# Point mutations in a minibinder against a bacterial DsrE family protein

The target was a bacterial DsrE family protein.

Target sequence: MSKIAIILHAEPGTHDSLGRALHALLYSKELNEEGHEVKLIFDGGGTKWIEEFSKEHKMTPLYQTLKSAGIISGVCDHCVTAFGVEKDLVRKEGLPLVSEYNGHPSIAKLVSSGFQIITL

Starting binder sequence: GNGGPISAEDMEEVMMYLVLLQEFVQDYDDPEEVEKYIRILIKNAEDPELREFLEELIEIAKENPDDPAAMKREMRRRMREFRRRMRRRAQ

Computed backbone of the complex, before any changes:
Amino acid sequence: MSKIAIILHAEPGTHDSLGRALHALLYSKELNEEGHEVKLIFDGGGTKWIEEFSKEHKMTPLYQTLKSAGIISGVCDHCVTAFGVEKDLVRKEGLPLVSEYNGHPSIAKLVSSGFQIITL
Amino acid sequence: GNGGPISAEDMEEVMMYLVLLQEFVQDYDDPEEVEKYIRILIKNAEDPELREFLEELIEIAKENPDDPAAMKREMRRRMREFRRRMRRRAQ
């Protein structure tokens, strides 16, 4: 059993970023199914995926599965504002806005808690 | 039938749809929800052969309204056949 944090930074809008978002969800699902502790975090431009997934997106059901499993542990509080994402949308999606270090999720807390970090 | 030649980038897109379908069909039992999801996939599917395949899957869901296991078994079989067909198309 390991502790894995998956941090999605890649912003929507390109073929490459779609692939990165897909793998953020697939890695999270596979690791959780194998019994690992998983934290999926939306950070930077990746916070815009909350807007995409709240609509009829082809990855929305996969996102909903992970959300229902309690795997999505944070959305960067500062970055939602910086990237024009409404905080009310994030709250409506039932996701935690995280402001642990200067408005951001704390990478040091993850490291100190023994998480291996994957960034996409 | 066989579509024309397919680029590597277009093939990656088709394979992404197959991955998403595999995950959805694994996790969801309700044929009505499965049909609804496949219709979302069709909206953005550009490859004609992929669109035709997705329509076939909708028919499988409709044909098995009370038998999720039969639906899933048939859909998995069709996805394997389609994947092989698309790989041949890429050569």
């Amino acid at each position: 059993m390991s502790k894995i944090a998956i941090i999605l930074h890649a912003e929507p809008g390109t073929h490459d970023s779609l692939g990165r978002a897909l793998h953020a969800l697939l890695y999270s699902k596979e690791l959780n199914e194998e019994g690992h502790e998983v934290k999926l975090i939306f950070d930077g431009g990746g916070t815009k995926w909350i807007e995409e997934f709240s609509k009829e997106h082809k990855m929305t059901p996969l996102y909903q599965t992970l959300k229902s499993a309690g795997i999505i542990s944070g959305v960067c509080d500062h970055c939602v504002t910086a990237f024009g994402v409404e905080k009310d949308l994030v709250r409506k999606e039932g996701l935690p806005l995280v402001s642990e270090y200067n408005g951001h999720p704390s990478i040091a807390k993850l490291v100190s808690s023994g998480f291996q970090i994957i960034t996409l | 039938g066989n579509g024309g030649p397919i680029s590597a980038e277009d093939m990656e897109e088709v394979m992404m749809y197959l991955v998403l379908l595999q995950e959805f069909v694994q996790d969801y039992d309700d044929p009505e929800e499965v049909e609804k999801y496949i219709r979302i996939l069709i909206k953005n599917a550009e490859d004609p052969e992929l669109r035709e395949f997705l329509e076939e899957l909708i028919e499988i869901a409709k044909e098995n309204p009370d038998d999720p296991a039969a639906m899933k078994r048939e859909m998995r079989r069709r996805m394997r056949e389609f994947r092989r067909r698309m790989r041949r198309r890429a050569q």

All structures and effects on binding described here were computed predictions, not measurements.

## 1. E9S and D27S

The first candidate replaced two acidic residues in binder helix 1: E9, which lay against target H15, and D27, which formed a salt bridge with target K29. Predicted affinity after E9S and D27S was reduced, and the starting design remained the parent. No reliable binding pose emerged. Serine is short and uncharged, so loss of the salt bridge was a plausible cause, although the two mutations were not separated.

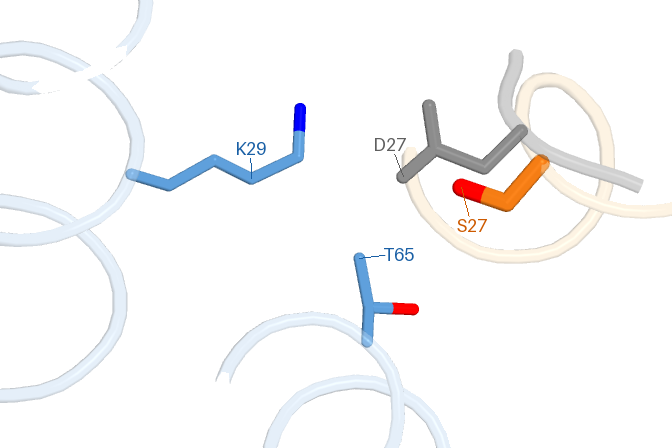
Binder mutation D27S, with the old side chain in gray, the new one in orange and target K29 and T65 in blue. Only one of the repeated predictions is pictured each time, with dashes for its possible hydrogen bonds; the text goes by what most predictions agree on, which may be fewer bonds.

## 2. L41Q and K43R

In binder helix 2, L41 rested against target K58, and K43 formed a salt bridge with target E56. Together, L41Q and K43R were a likely setback and were not kept. The candidate could not be placed on the target with confidence. Arginine preserves the positive charge, so polar glutamine may have been the poorer substitute, but either mutation could have been responsible.

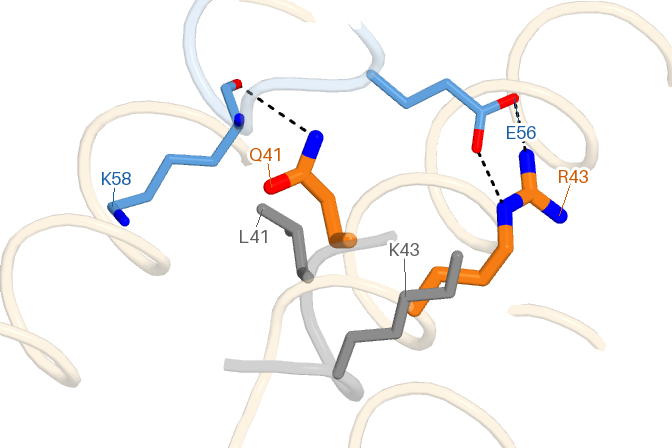
Binder mutations L41Q and K43R with target E56 and K58.

## 3. E12L

E12L replaced a glutamate in binder helix 1 that only grazed target H15. The prediction was that it weakened binding, and the parent was retained. The leucine made no consistent contact with the target. A polar interaction with the histidine may have been lost, though so light a contact explained little.

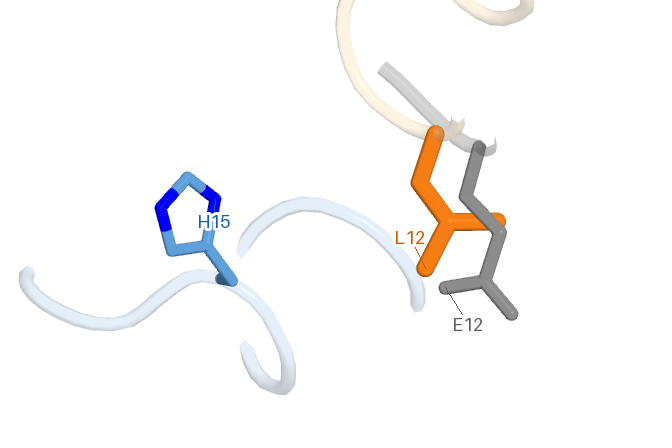
Binder mutation E12L with target H15.

## 4. L18M

Binder L18, in helix 1, had no consistent contact with the target. As a result of L18M, computed affinity held roughly level, and the parent stayed in place. The methionine did not engage the target either, which probably explained why exchanging one hydrophobic side chain for another mattered so little.

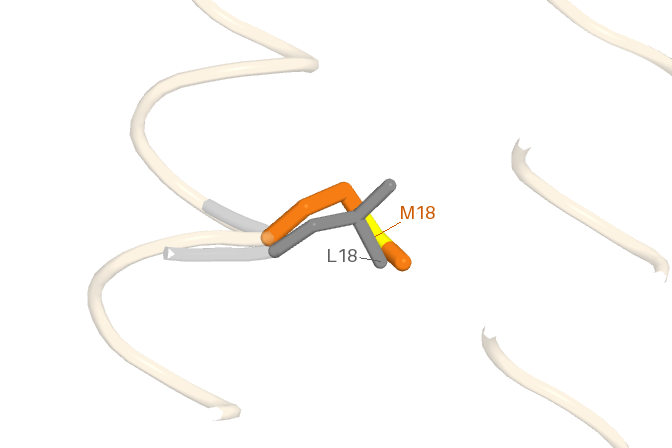
Binder mutation L18M, with no target residue near enough to be drawn.

## 5. D27G

D27G removed the helix 1 side chain that paired with target K29. Carrying this mutation, the binder was expected to attach less firmly, and the candidate was set aside. Its position on the target was uncertain. Glycine cannot form the salt bridge and also tends to destabilize helices. Read alongside candidate 1, the result suggested that the aspartate mattered.

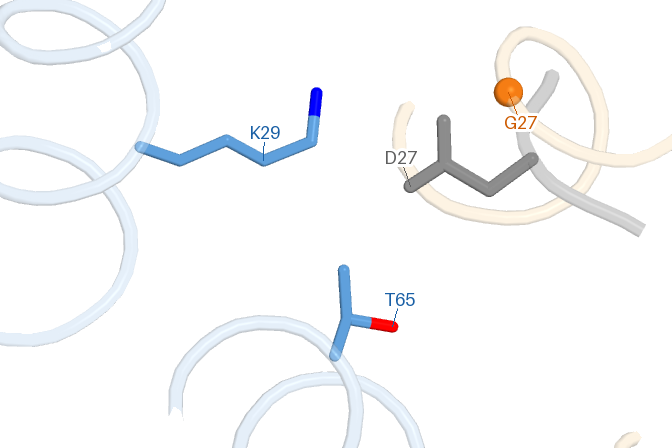
Binder mutation D27G with target K29 and T65.

## 6. M16F and Q22R

This candidate altered two residues in binder helix 1. M16 packed against target L18, L22 and K58, whereas Q22 had no lasting target contact. Predicted affinity after M16F and Q22R was improved, and the candidate became the parent.

Binder F16 kept the methionine's partners and also reached target M59, while R22 remained out of contact. Elsewhere, binder V19 gained packing against target L22, and binder Q26 and D27 formed hydrogen bonds to target E33 and T65, respectively. Binder E9 lost contact with target H15, binder F24 left target P61, and binder Y37 lost its hydrogen bond to the backbone of target K58. The aromatic ring probably filled the largely hydrophobic patch better, but a contribution from Q22R could not be excluded.

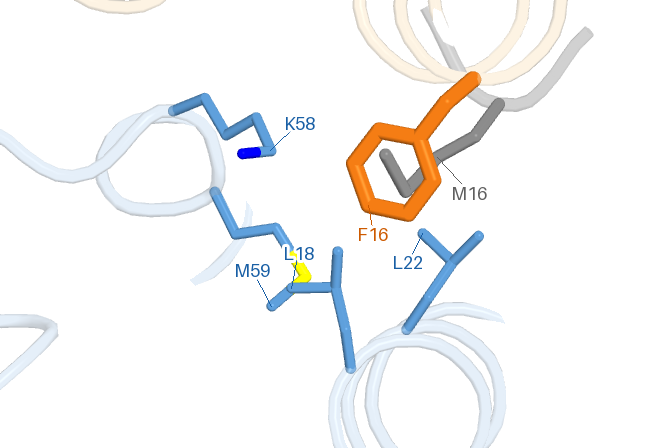
Binder mutation M16F with target L18, L22, K58 and M59.

## 7. I40Y

Binder I40, in helix 2, lay against E56 in a target loop. I40Y was predicted to be a major setback, and the parent was unchanged. No dependable pose was obtained, so contacts could not explain the result. The larger ring may have been hard to accommodate beside the loop as this parent was packed.

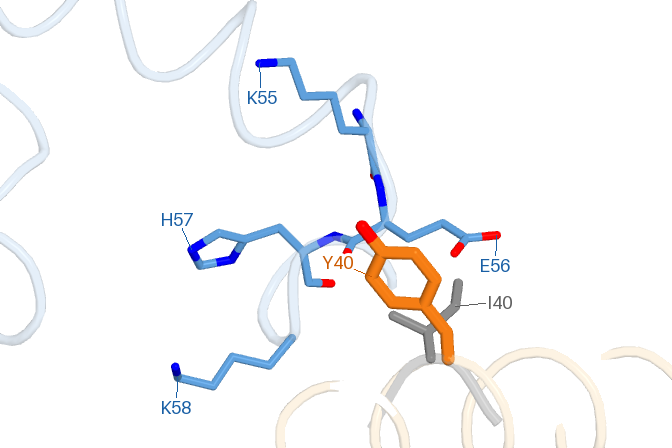
Binder mutation I40Y, with the variant laid onto the parent's pose beside target K55, E56, H57 and K58.

## 8. D27N

In the parent, binder D27 formed a salt bridge with target K29, packed against and hydrogen-bonded to target T65, and sat near the like charge of target E33. The expectation was that D27N weakened binding greatly, and it was rejected. The modelled complex had no well-defined arrangement. Asparagine is close to aspartate in size and can still form hydrogen bonds, so the negative charge appeared to be the essential feature, despite the nearby glutamate.

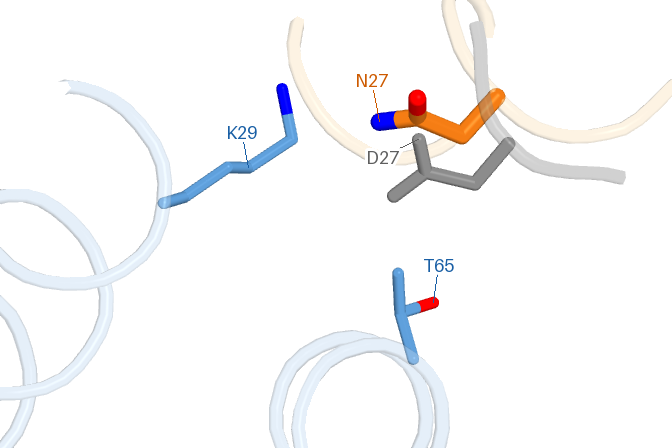
Binder mutation D27N with target K29 and T65.

## 9. E23V and Y28M

Binder E23, in helix 1, packed against target L26, K29 and L62 and formed a salt bridge with K29, close to the like-charged target E33. Binder Y28, in a loop, hydrogen-bonded to the backbone of target P61. As a result of E23V and Y28M, computed affinity decreased sharply, and neither was kept.

V23 still touched target L26 and K29 but lost the salt bridge and target L62, and M28 made no stable contact. The hydrogen bonds from binder Q26 and D27 to target E33 and T65 also disappeared, although binder F24 regained target P61. Nonpolar side chains apparently could not replace this polar network, but the share due to each mutation was unresolved.

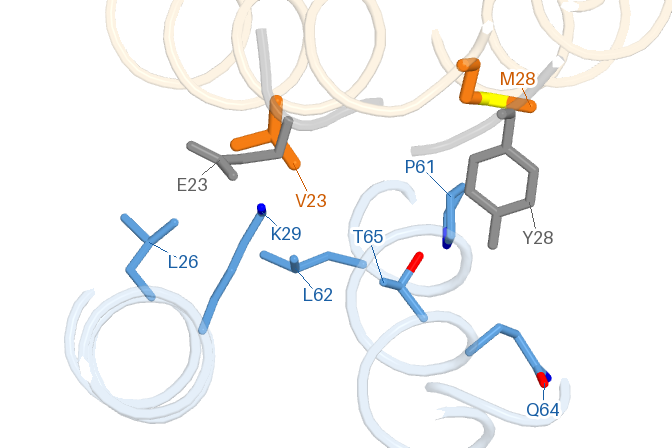
Binder mutations E23V and Y28M with target L26, K29, P61, L62, Q64 and T65.

## 10. L20R and Y28M

Binder L20, in helix 1, sat against target K58 and M59, and binder Y28 hydrogen-bonded to the backbone of target P61. Carrying L20R and Y28M, the binder was predicted to attach less firmly, so the parent stood.

The binder adopted a different pose, with R20 against target A82 and M28 lacking a steady partner. A positive charge probably suited the original site, beside a lysine and a methionine, poorly. Loss of the tyrosine's hydrogen bond may also have contributed.

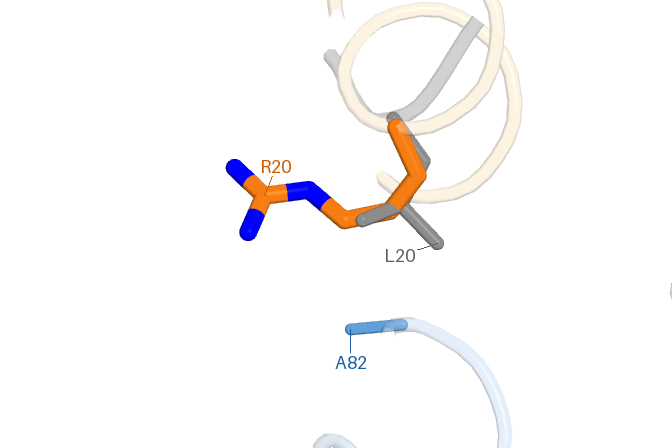
Binder mutation L20R with target A82, the parent binder being laid onto the new pose.

## 11. L41M

L41M changed the helix 2 leucine that rested against target K58. Modelled affinity after this mutation was improved, and it was carried forward with M16F and Q22R.

M41 only brushed target K58 and P61, while binder F24 recovered its packing against P61. The light direct contacts did not account for the gain. The flexible, unbranched methionine may instead have let neighboring side chains settle against the target, while keeping the nonpolar character that glutamine lacked in candidate 2.

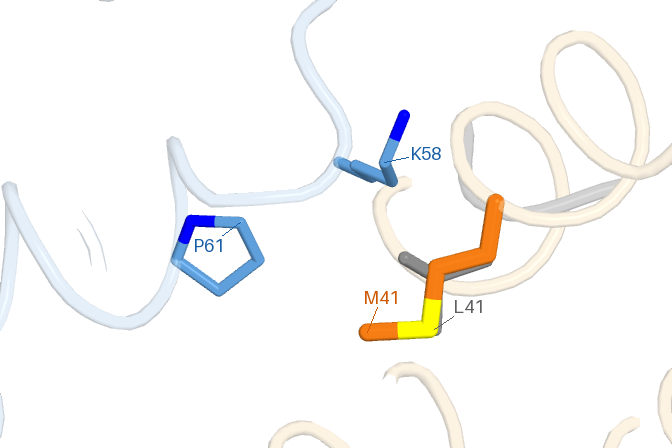
Binder mutation L41M with target K58 and P61.

## 12. Y37V

Binder Y37, in helix 2, packed against target P61. Y37V was likely a large setback and was discarded. The valine still touched the proline, but binder E23 lost target L62, and binder D27 lost both its hydrogen bond and its packing with target T65. Aromatic rings pack well on proline, and the tyrosine's bulk may also have held the binder at an angle that supported those helix 1 contacts.

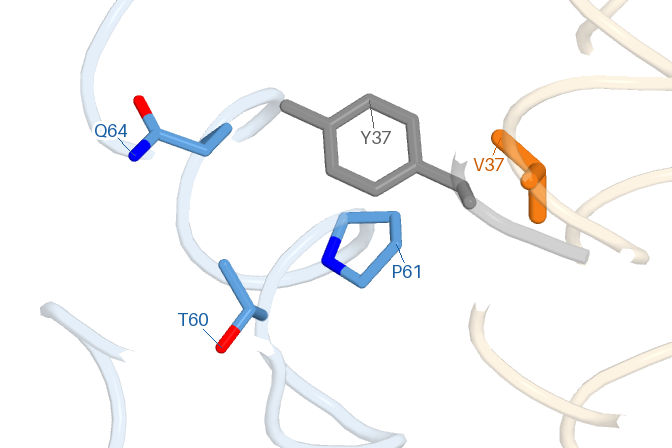
Binder mutation Y37V with target T60, P61 and Q64.

## 13. Y17L and L20P

In binder helix 1, Y17 contacted target K58, and L20 contacted target K58 and M59. The prediction was that Y17L and L20P weakened binding severely, and the pair was dropped. No credible pose was found. Proline lacks the backbone amide hydrogen needed within a helix and may have distorted the main binding helix, although the effect of Y17L was not isolated.

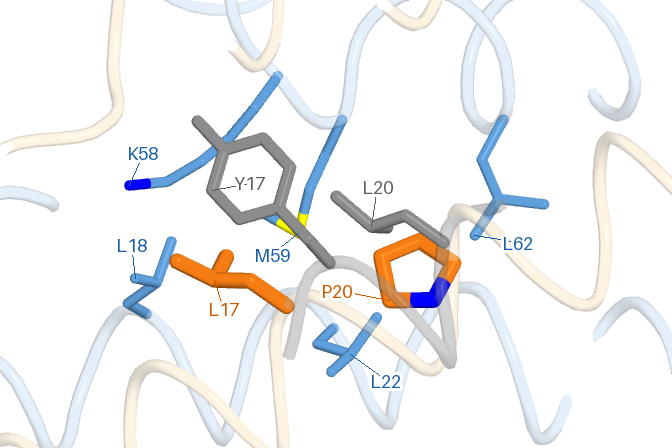
Binder mutations L20P and Y17L with target L18, L22, K58, M59 and L62.

## 14. E12A and E23D

In this parent, binder E12 lay against target H15 and hydrogen-bonded to it. Binder E23 packed against target L26, K29 and L62 and paired with the charge of K29. As a result of E12A and E23D, predicted affinity decreased steeply, and the parent was retained.

A12 scarcely reached target H15. D23 kept its packing and salt bridge with target K29 and was no longer close to target E33, but it lost both leucines. Charge alone may therefore have been insufficient at position 23, though the lost hydrogen bond at position 12 could also have explained the decline.

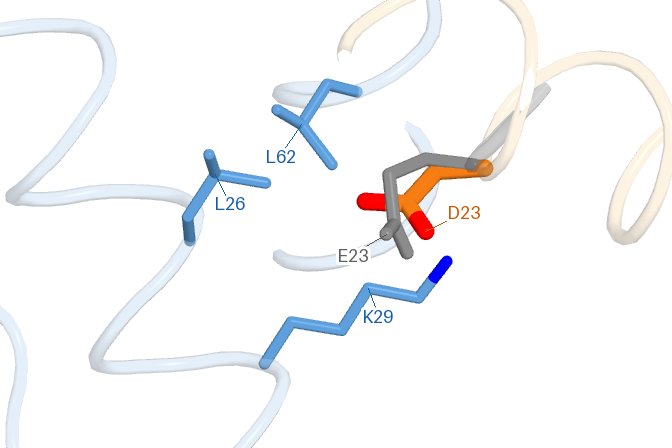
Binder mutation E23D with target L26, K29 and L62.

## 15. I40Y

I40Y was now made in the parent containing M41, where binder I40 lay against target E56 and H57. Carrying the tyrosine, the binder was expected to attach more firmly, and this candidate became the parent.

Y40 packed against target E56 and T60, and binder M41 came into fuller contact with target K58. The same mutation had been strongly unfavorable in candidate 7, and the two parents differed only by L41M. Its effect thus depended on the neighboring residue, possibly because methionine could adjust to let the ring fit along the target surface where leucine could not.

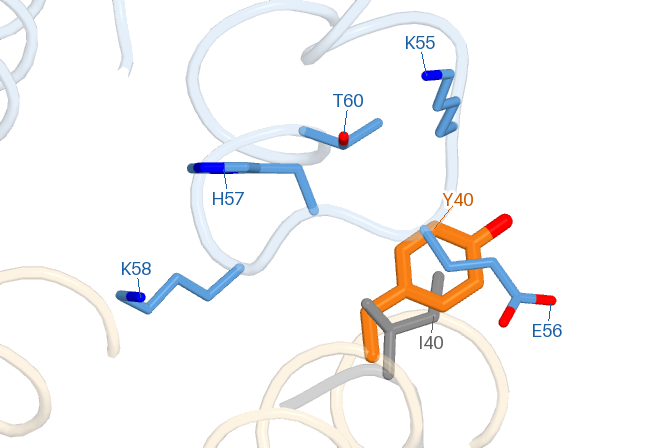
Binder mutation I40Y with target K55, E56, H57, K58 and T60.

## 16. F16L

Binder F16 occupied the helix 1 position facing target L18, L22, K58 and M59. Computed affinity after F16L was greatly reduced, and phenylalanine was kept. The candidate had no trustworthy pose. Leucine is hydrophobic but smaller and probably could not span the patch, which agreed with a role for the ring in candidate 6.

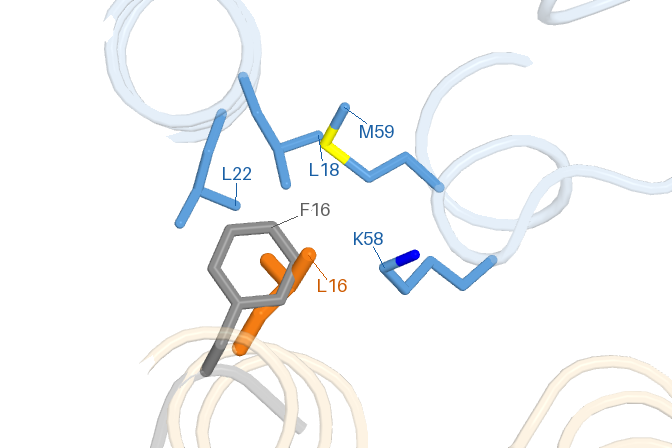
Binder mutation F16L with target L18, L22, K58 and M59.

## 17. Y40M

Binder Y40, in helix 2, rested against target E56 and T60. Y40M was predicted to be a setback and was not adopted. The methionine touched the same target residues, so no lost partner explained the difference. A rigid, flat ring may have covered this surface better than a flexible chain.

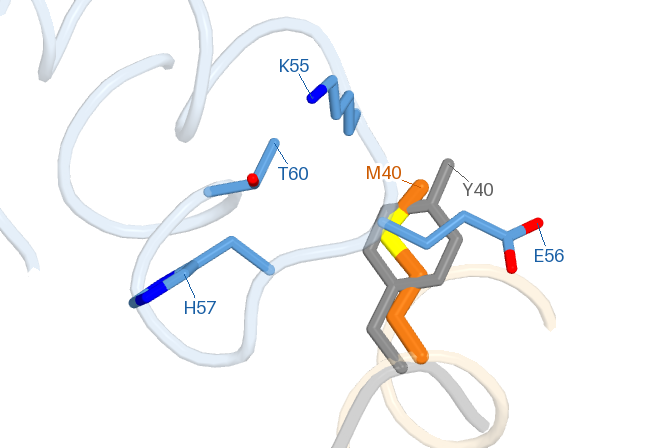
Binder mutation Y40M with target K55, E56, H57 and T60.

## 18. Y37I

Y37I replaced the helix 2 tyrosine that lay against target P61. The expectation was that it weakened binding markedly, and the parent stood. The binder could not be positioned reliably on the target. Like valine in candidate 12, isoleucine is branched close to the backbone and probably lacked the reach and flat face of the ring.

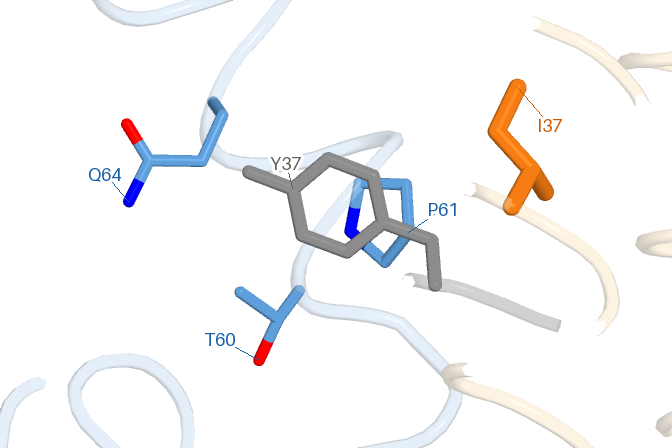
Binder mutation Y37I with target T60, P61 and Q64.

## 19. E12T

Binder E12, in helix 1, made only glancing contact with target H15 in this parent. As a result of E12T, predicted affinity decreased substantially, and the mutation was rejected. T12 also just grazed the histidine, while binder V19 lost its packing against target L22. These small changes did not readily explain so large an effect. Threonine is uncharged and less suited to helices than glutamate, and either property may have contributed.

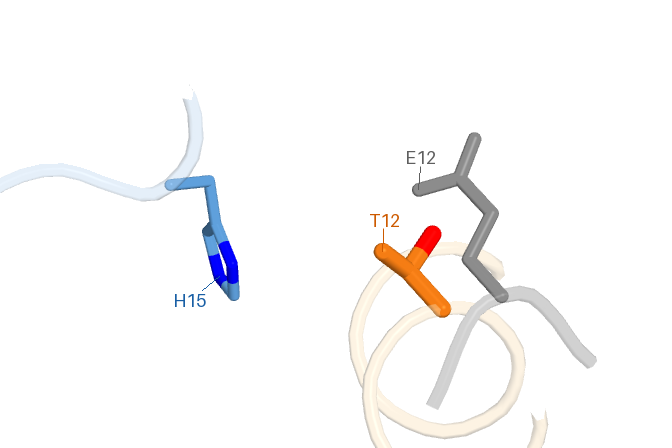
Binder mutation E12T with target H15.

## Final design

Candidate 15 was the best design overall. It carried M16F, Q22R, I40Y and L41M, had a confidently modelled interface, and was predicted to bind far better than the starting design.

Final binder sequence: GNGGPISAEDMEEVMFYLVLLREFVQDYDDPEEVEKYIRYMIKNAEDPELREFLEELIEIAKENPDDPAAMKREMRRRMREFRRRMRRRAQ

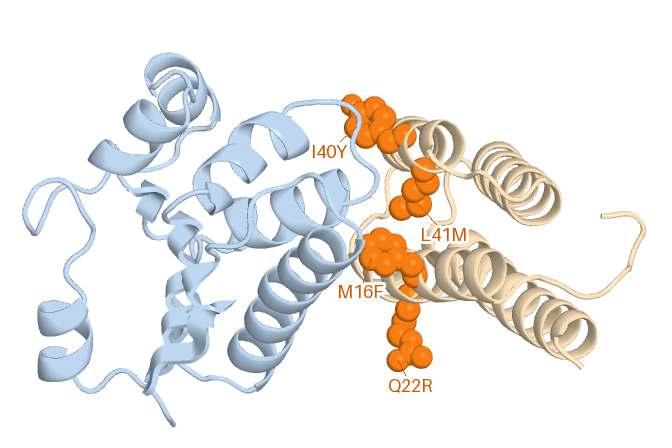
The whole final complex, with the target in pale blue, the binder in pale orange and the side chains that differ from the start as orange spheres.

## What the target wants from a binder

The predictions favored a hydrophobic face on binder helix 1, with F16, Y17, V19 and L20 covering target L18, L22, L26, K58 and M59. Position 16 did best with an aromatic ring. Beside this patch, they favored two acidic residues around target K29: a glutamate at binder position 23, long enough also to reach target L26 and L62, and an aspartate at position 27, which also hydrogen-bonded to target T65. Binder Q26 and Y28 added hydrogen bonds to target E33 and the backbone of target P61. Glutamate was also preferred at binder position 12, for reasons the contacts left unclear.

On helix 2, the predictions favored a tyrosine at position 37, which joined binder F24 and Y28 around target P61, and a flexible, nonpolar methionine at position 41 against target K58. A tyrosine at position 40, against target E56 and T60, helped only with that methionine present. Binder K43 supplied a positive charge opposite target E56.

The predictions disfavored neutral residues at position 27, the smaller aliphatic side chains tried in place of the rings at positions 16 and 37, and tyrosine at position 40 next to leucine at 41. Arginine or proline at position 20, shorter side chains at 23, methionine at 28 and glutamine at 41 also appeared unfavorable, although each was examined only alongside a second mutation.